The target is a polymer-forming cytoskeletal protein from Pseudomonadota.

Target sequence: MSKSSVFINGVVVSGGRNIRIHGGRIIVDGQDVTPDTKVITVEVHGDVDRLEAEVCDSIVVHGSARDVATQSGDVTCGDVHGSVQTMSGDVRCGNVLGNVKTMSGDVRKA

Starting binder: GVSIELYRDRRGRLRLRVRRRVREEGSPGYREEEYNAVVYLLEVAYEIIYRLMRKLRRKLSPEEFRRVRIKIRV

Here is the predicted structure of the unmutated complex.
Amino acid sequence: MSKSSVFINGVVVSGGRNIRIHGGRIIVDGQDVTPDTKVITVEVHGDVDRLEAEVCDSIVVHGSARDVATQSGDVTCGDVHGSVQTMSGDVRCGNVLGNVKTMSGDVRKA
Amino acid sequence: GVSIELYRDRRGRLRLRVRRRVREEGSPGYREEEYNAVVYLLEVAYEIIYRLMRKLRRKLSPEEFRRVRIKIRV
Repeated sequence: MSKSSVFINGVVVSGGRNIRIHGGRIIVDGQDVTPDTKVITVEVHGDVDRLEAEVCDSIVVHGSARDVATQSGDVTCGDVHGSVQTMSGDVRCGNVLGNVKTMSGDVRKA
Repeated sequence: GVSIELYRDRRGRLRLRVRRRVREEGSPGYREEEYNAVVYLLEVAYEIIYRLMRKLRRKLSPEEFRRVRIKIRV
């Protein structure tokens, strides 16, 4: 909880453990932190619980995640204690304890 | 093959459905996988489809790519 800082396009916007990029908005722990730009680059220093992204340019989580779901965003993170799901975005991560499902995205595990 | 469908459900929500037949190793049959998600903005849905088609063009043979079906019912 106290260890995650979320940066959007290089600017710290919130602490949070649940990140959802949805409907053109970025929601961190229920709070809309959407920047005034179309380019979405997210960096998290710490762990996340759930990461969901419709479309983004990149997401980097320097810690672990519980669940990761992306449609067209690329994600790099540490271990995933739950599942990884992607449609066409690429995911680079550590170990995945749950299931990995992809339609056409690449999922690379360490 | 792959089919991509963009439609509104009975509650009016915009949904993207992607279905893919997957051949199981060591088995004579196929499995159909489905991805279905709500996408709130039509503009975003078109961007997702565009990116998906670009990825599929790299991963599928030319013949397989020509068989991809897209149906828009919005």

Nothing was measured in the lab: all structures were computed, and each effect was called from a model's assessment of the predicted interface.

## Candidate 1: V39A

With V39A, the binder was predicted to bind better and became the best design so far. The starting design had no reliable placement on the target, whereas this one settled with A39, in a binder loop, just grazing the target's E54. So faint a contact does not explain the gain.

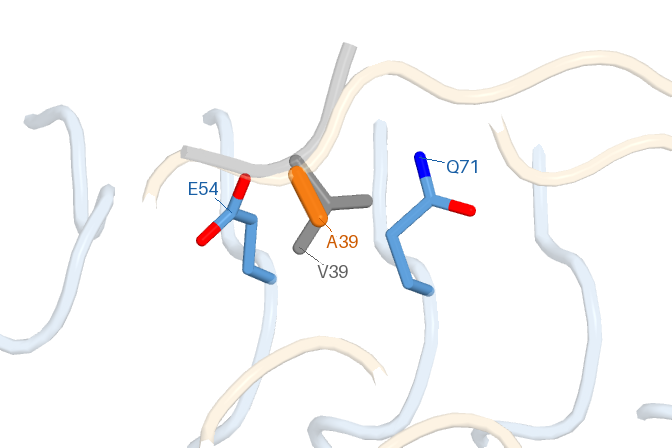
V39A near the target's E54 and Q71, with the old side chain gray, the new one orange and target residues blue. The close-ups each come from a single predicted structure, whose polar contacts are dashed; only those that persist from model to model count as bonds in the text.

## Candidate 2: R51Y

The predicted effect of R51Y was negative. R51, in the binder's first helix, had lain against the target's V55 and S72 and formed a salt bridge with D57. With tyrosine, the model found no dependable pose, plausibly because a neutral ring cannot replace that charge pairing.

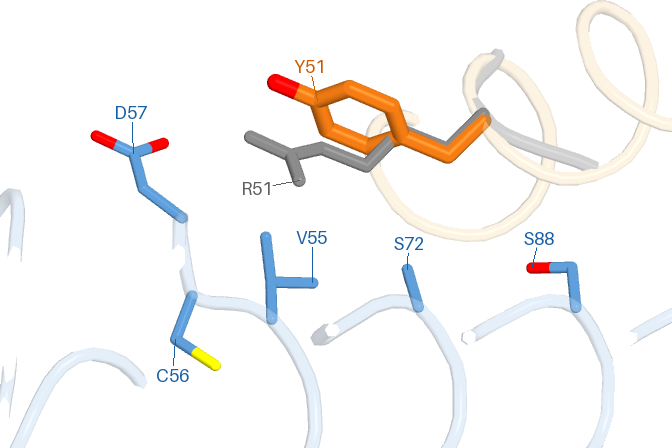
R51Y with the target's V55, D57 and S72.

## Candidate 3: Y35I

Y35I made the binder much less likely to bind, by the model. From the third strand, Y35 had covered the target's Q85, T86, M87 and M103. Isoleucine left the placement uncertain, suggesting that this patch suits a broad ring better than a short, branched side chain.

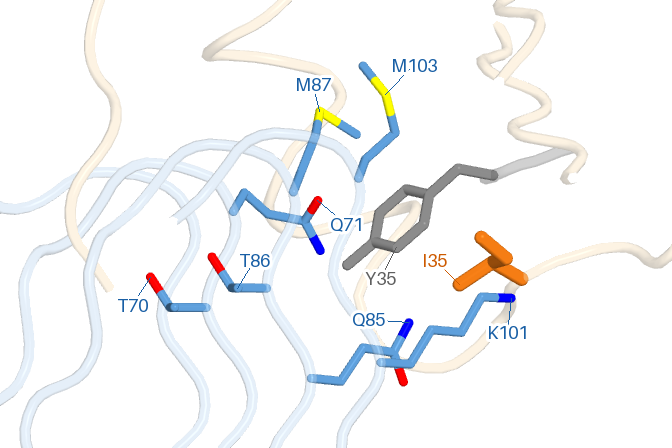
Y35I, laid onto the earlier design's pose, near the target's Q85, T86, M87 and M103.

## Candidate 4: E33L/A39V/Y40D

E33L/A39V/Y40D was predicted to bind better, and all three changes were carried forward. On the third strand, E33 had lacked a steady partner, while L33 made a nonpolar contact with the target's M103. In the loop, D40 hydrogen-bonded to the target's H22, against which Y40 had only rested, and the restored V39 still just grazed E54.

Elsewhere, binder Y35 shifted from Q85 and T86 toward Q71, binder I48 reached E54, and binder V44 left G23. No single change can be credited.

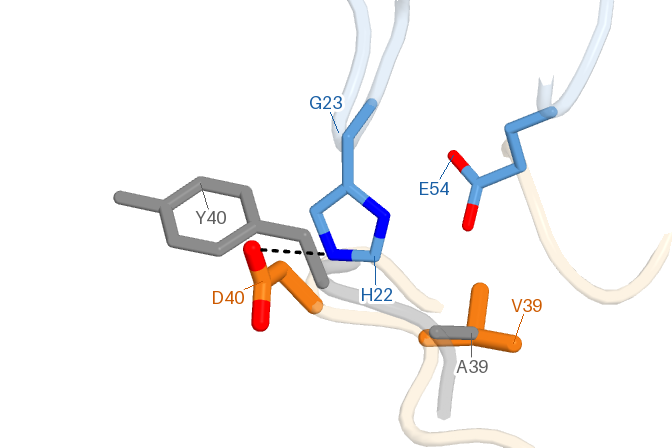
Y40D and A39V with the target's H22, G23 and E54.

## Candidate 5: E47H

E47H had a negative predicted effect. In the first helix, E47 had only brushed the target's V55. Histidine sat more firmly against it, and binder R51 gained a hydrogen bond to the backbone of the target's S72. These added contacts leave the decline unexplained.

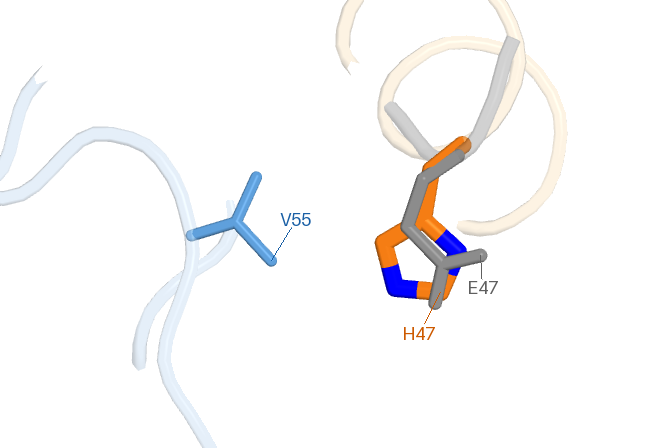
E47H beside the target's V55.

## Candidate 6: R20H/E47K/K55R

The model rated R20H/E47K/K55R less likely to bind. On the second strand, H20 kept arginine's hydrogen bond to the backbone of the target's M103 but no longer lay against that residue. K47 leaned on the target's V55. In the same helix, R55 preserved lysine's links to the target's S88 and D90 and added S104 and D106, while binder R51 traded packing against S72 for a backbone hydrogen bond. The cost cannot be assigned to any one change.

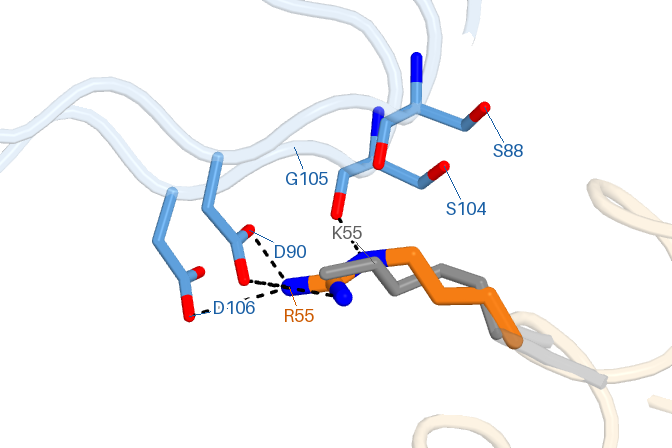
K55R among the target's S88, D90, S104 and D106.

## Candidate 7: V39R

V39R was predicted to bind worse. Where valine had scarcely reached the target's E54, arginine formed a salt bridge with it and hydrogen-bonded to Q71. The contacts do not account for the result, though immobilizing a long, flexible side chain can offset the benefit of a charge pair.

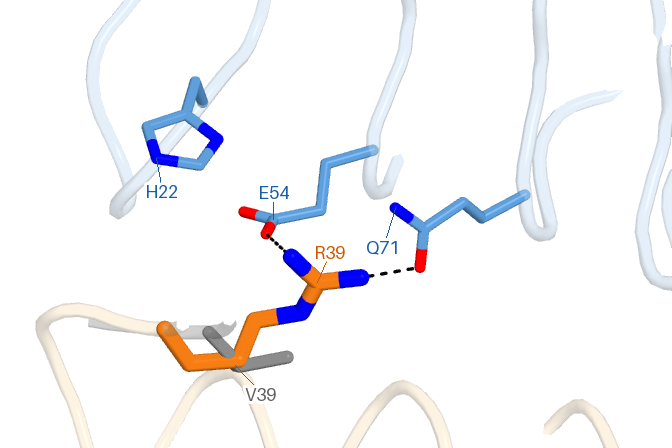
V39R with the target's E54 and Q71.

## Candidate 8: K55L

For K55L, the predicted effect was negative. Leucine rested against the target's S88 and S104 but could make neither lysine's salt bridge with D90 nor its hydrogen bond to the S88 backbone. Binder L52 also lost touch with M87, and binder K59 stopped lying against S104. This polar, acidic patch probably suits lysine better than a hydrocarbon side chain.

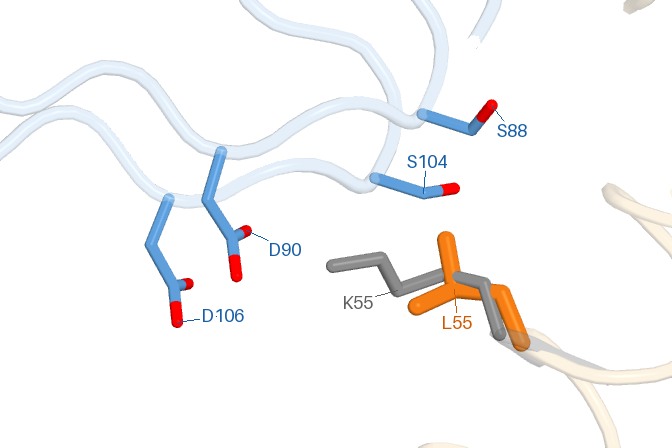
K55L near the target's S88, D90 and S104.

## Candidate 9: L41A/K55E/K59I

L41A/K55E/K59I was predicted to bind far worse, and no trustworthy pose emerged. Loop residue L41 had touched the target's G23, while K55 and K59 had paired with its D90 and D106, respectively. Removing both positive charges and placing an acid near D90 is a likely cause, although the smaller A41 may have contributed.

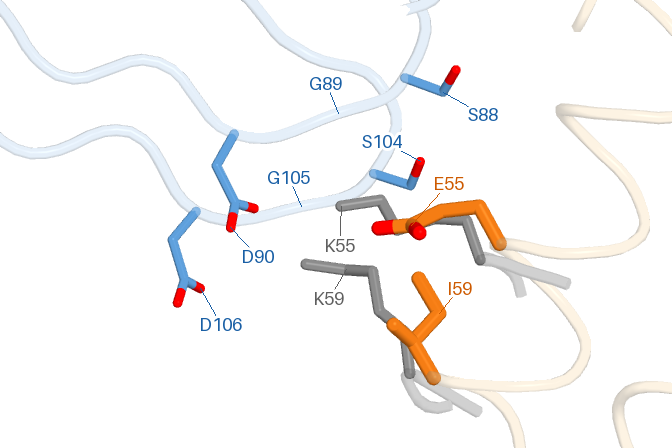
K55E and K59I near the target's S88, D90, S104 and D106.

## Candidate 10: L16Y/I48H/L52T

By the model, L16Y/I48H/L52T was far less likely to bind. L16, on the second strand, had made no lasting target contact. In the helix, I48 had sat against the target's E54 and V55, and L52 against M87. The variant could not be placed reliably, perhaps because more polar residues replaced these nonpolar contacts, but this candidate alone could not separate the changes.

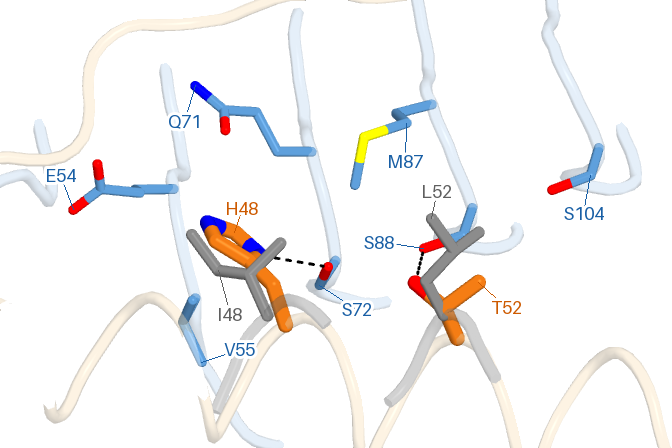
I48H and L52T near the target's E54, V55 and M87.

## Candidate 11: V39T

V39T left predicted binding about the same and was not kept. Threonine resembles valine in shape, and its hydroxyl turned a glancing contact with the target's E54 into a hydrogen bond. Binder E34 gained a backbone hydrogen bond to K101, while binder Y35 exchanged its hydrogen bond to Q71 for contact with Q85 and T86. The gains and losses may have cancelled.

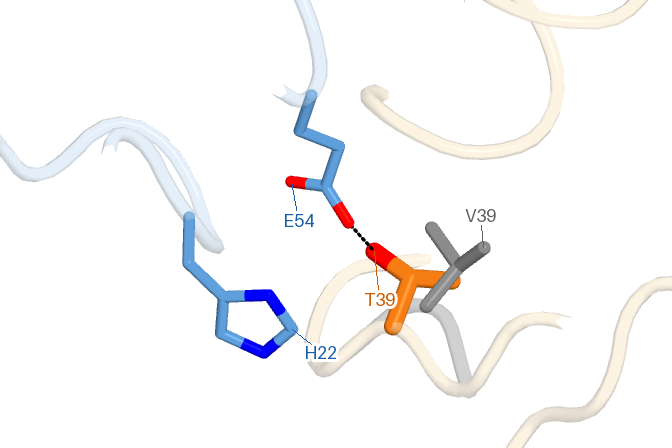
V39T with the target's H22 and E54.

## Candidate 12: E34L

E34L had a strongly negative predicted effect. E34, on the third strand, had made only a marginal contact with the target's K101, yet with leucine the model could not settle on a pose. That contact hardly explains so large a loss; longer-range charge attraction or an effect on the binder's own fold may be involved.

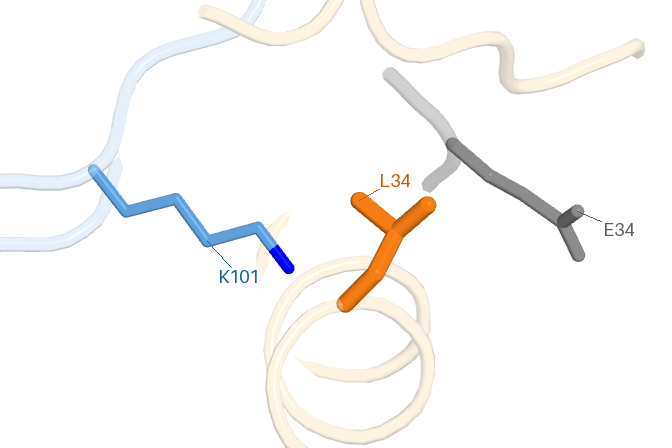
E34L, laid onto the earlier design's pose, beside the target's K101.

## Candidate 13: V44Y

With V44Y, the binder was predicted to bind worse. This helix position had held valine against the target's E54, and the larger tyrosine lay against G23, G24 and V55 instead. Despite some new contacts elsewhere, binder Y35 lost its hydrogen bond to Q71, and binder R51 lost its bond to the C56 backbone. The extra bulk may have nudged the binder out of position.

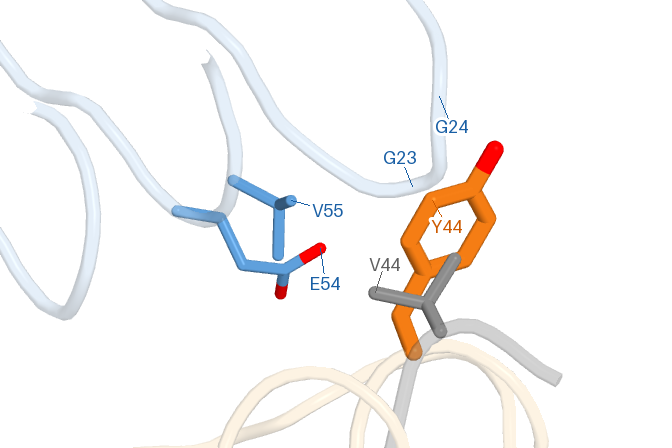
V44Y with the target's G23, G24, E54 and V55.

## Candidate 14: L16Y

L16Y alone was predicted to bind far better and became the best design so far. Leucine had had no steady partner, but tyrosine laid its ring against the target's Q71 and M87 and hydrogen-bonded to Q71, a bond that binder Y35 gave up. A ring with a polar tip seems well matched to neighboring methionine and glutamine. Binder R51 also gained a hydrogen bond to the S72 backbone, while binder K55 moved off S88.

This result points to I48H, L52T or both as the source of the loss in candidate 10.

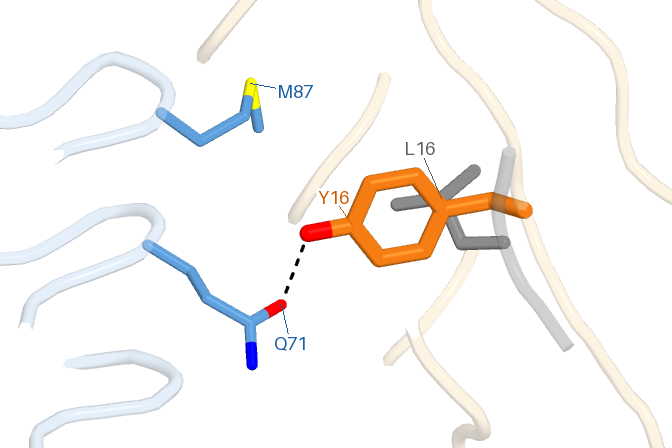
L16Y with the target's Q71 and M87.

## Candidate 15: R11E/Y35I/K55R

The predicted effect of R11E/Y35I/K55R was strongly negative. Loop position 11 had no steady target contact before or after. I35 left the target's Q71, kept M87 and picked up Q85 and M103. R55 again extended beyond D90 to S88, S104 and D106, while binder R51 lost contact with V55. Losing the ring at 35 may explain part of the drop, but the changes were not separated here.

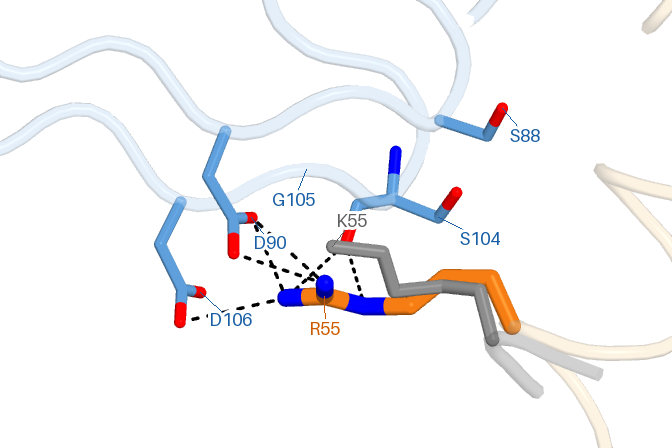
K55R with the target's S88, D90, S104 and D106.

## Candidate 16: I48M

I48M made binding much less likely, by the model. Methionine kept isoleucine's contacts with the target's E54 and V55 and stretched on to Q71, while binder Y16 lost its hydrogen bond to that same glutamine. The longer side chain may have intruded on the Y16 interaction, and a new contact between binder V18 and M87 did not compensate.

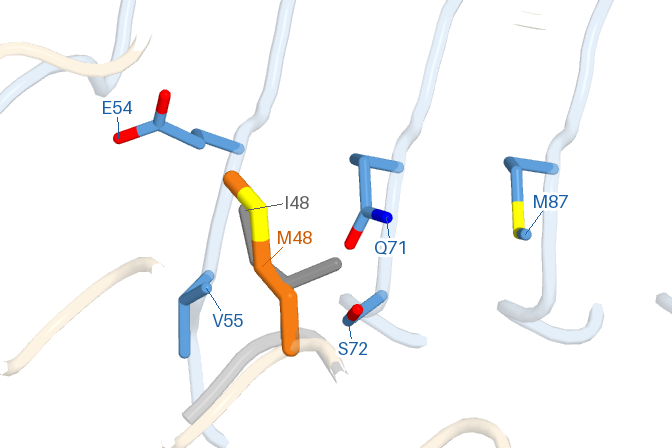
I48M near the target's E54, V55 and Q71.

## Candidate 17: Y35I

Y35I, now alone in the design carrying Y16, was predicted to bind worse. The binder held a pose, unlike in candidate 3, but I35 again gave up the target's Q71 while touching Q85, M87 and M103. New contacts from binder V18, E34 and K55 did not make up for it, so the ring still appeared to matter. The steeper drop in candidate 15 suggests that R11E, K55R or both added a further cost.

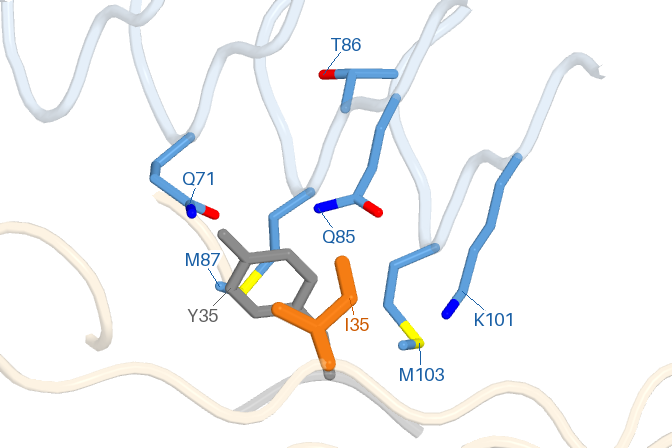
Y35I with the target's Q71, Q85, M87 and M103.

## The final design

Candidate 14 was the best overall, differing from the start by L16Y/E33L/Y40D. It had a confidently modelled interface and was predicted to bind far better than the starting design.

Final binder: GVSIELYRDRRGRLRYRVRRRVREEGSPGYRELEYNAVVDLLEVAYEIIYRLMRKLRRKLSPEEFRRVRIKIRV

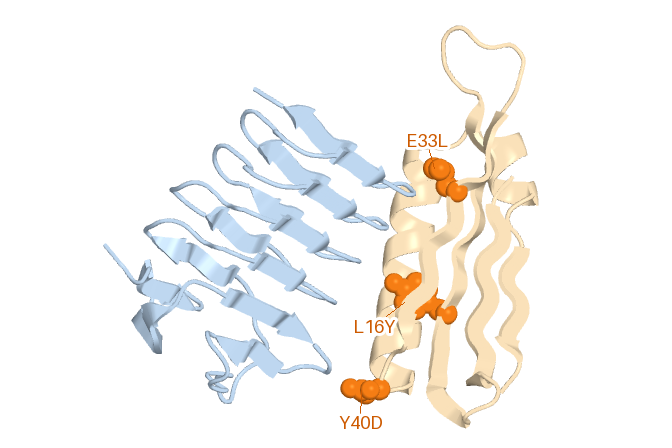
The final complex, with the target pale blue, the binder pale orange and side chains that differ from the start as orange spheres.

## What this target wants

The predictions favor tyrosines at binder positions 16 and 35, covering the target's Q71 and M87, with Y16 supplying a hydrogen bond. Binder V18, R20 and L33 gather around the target's M103, and binder D40 hydrogen-bonds to H22, although none of these was tested alone.

Along the binder's helix, the predictions favor modestly sized aliphatic residues: V44 and I48 against the target's E54 and V55, and L52 against M87. They also favor positive charges facing the target's aspartates, with R51 at D57, K55 at D90 and K59 at D106.

They argue against removing those charges, replacing Y35 with isoleucine, enlarging V44, lengthening I48 or making positions 48 and 52 polar together. Binder E34 and E47 appear worth keeping despite their faint contacts, and position 39 accepted small residues better than arginine. Added contacts alone were a poor guide, since several candidates gained them and were still predicted to bind worse.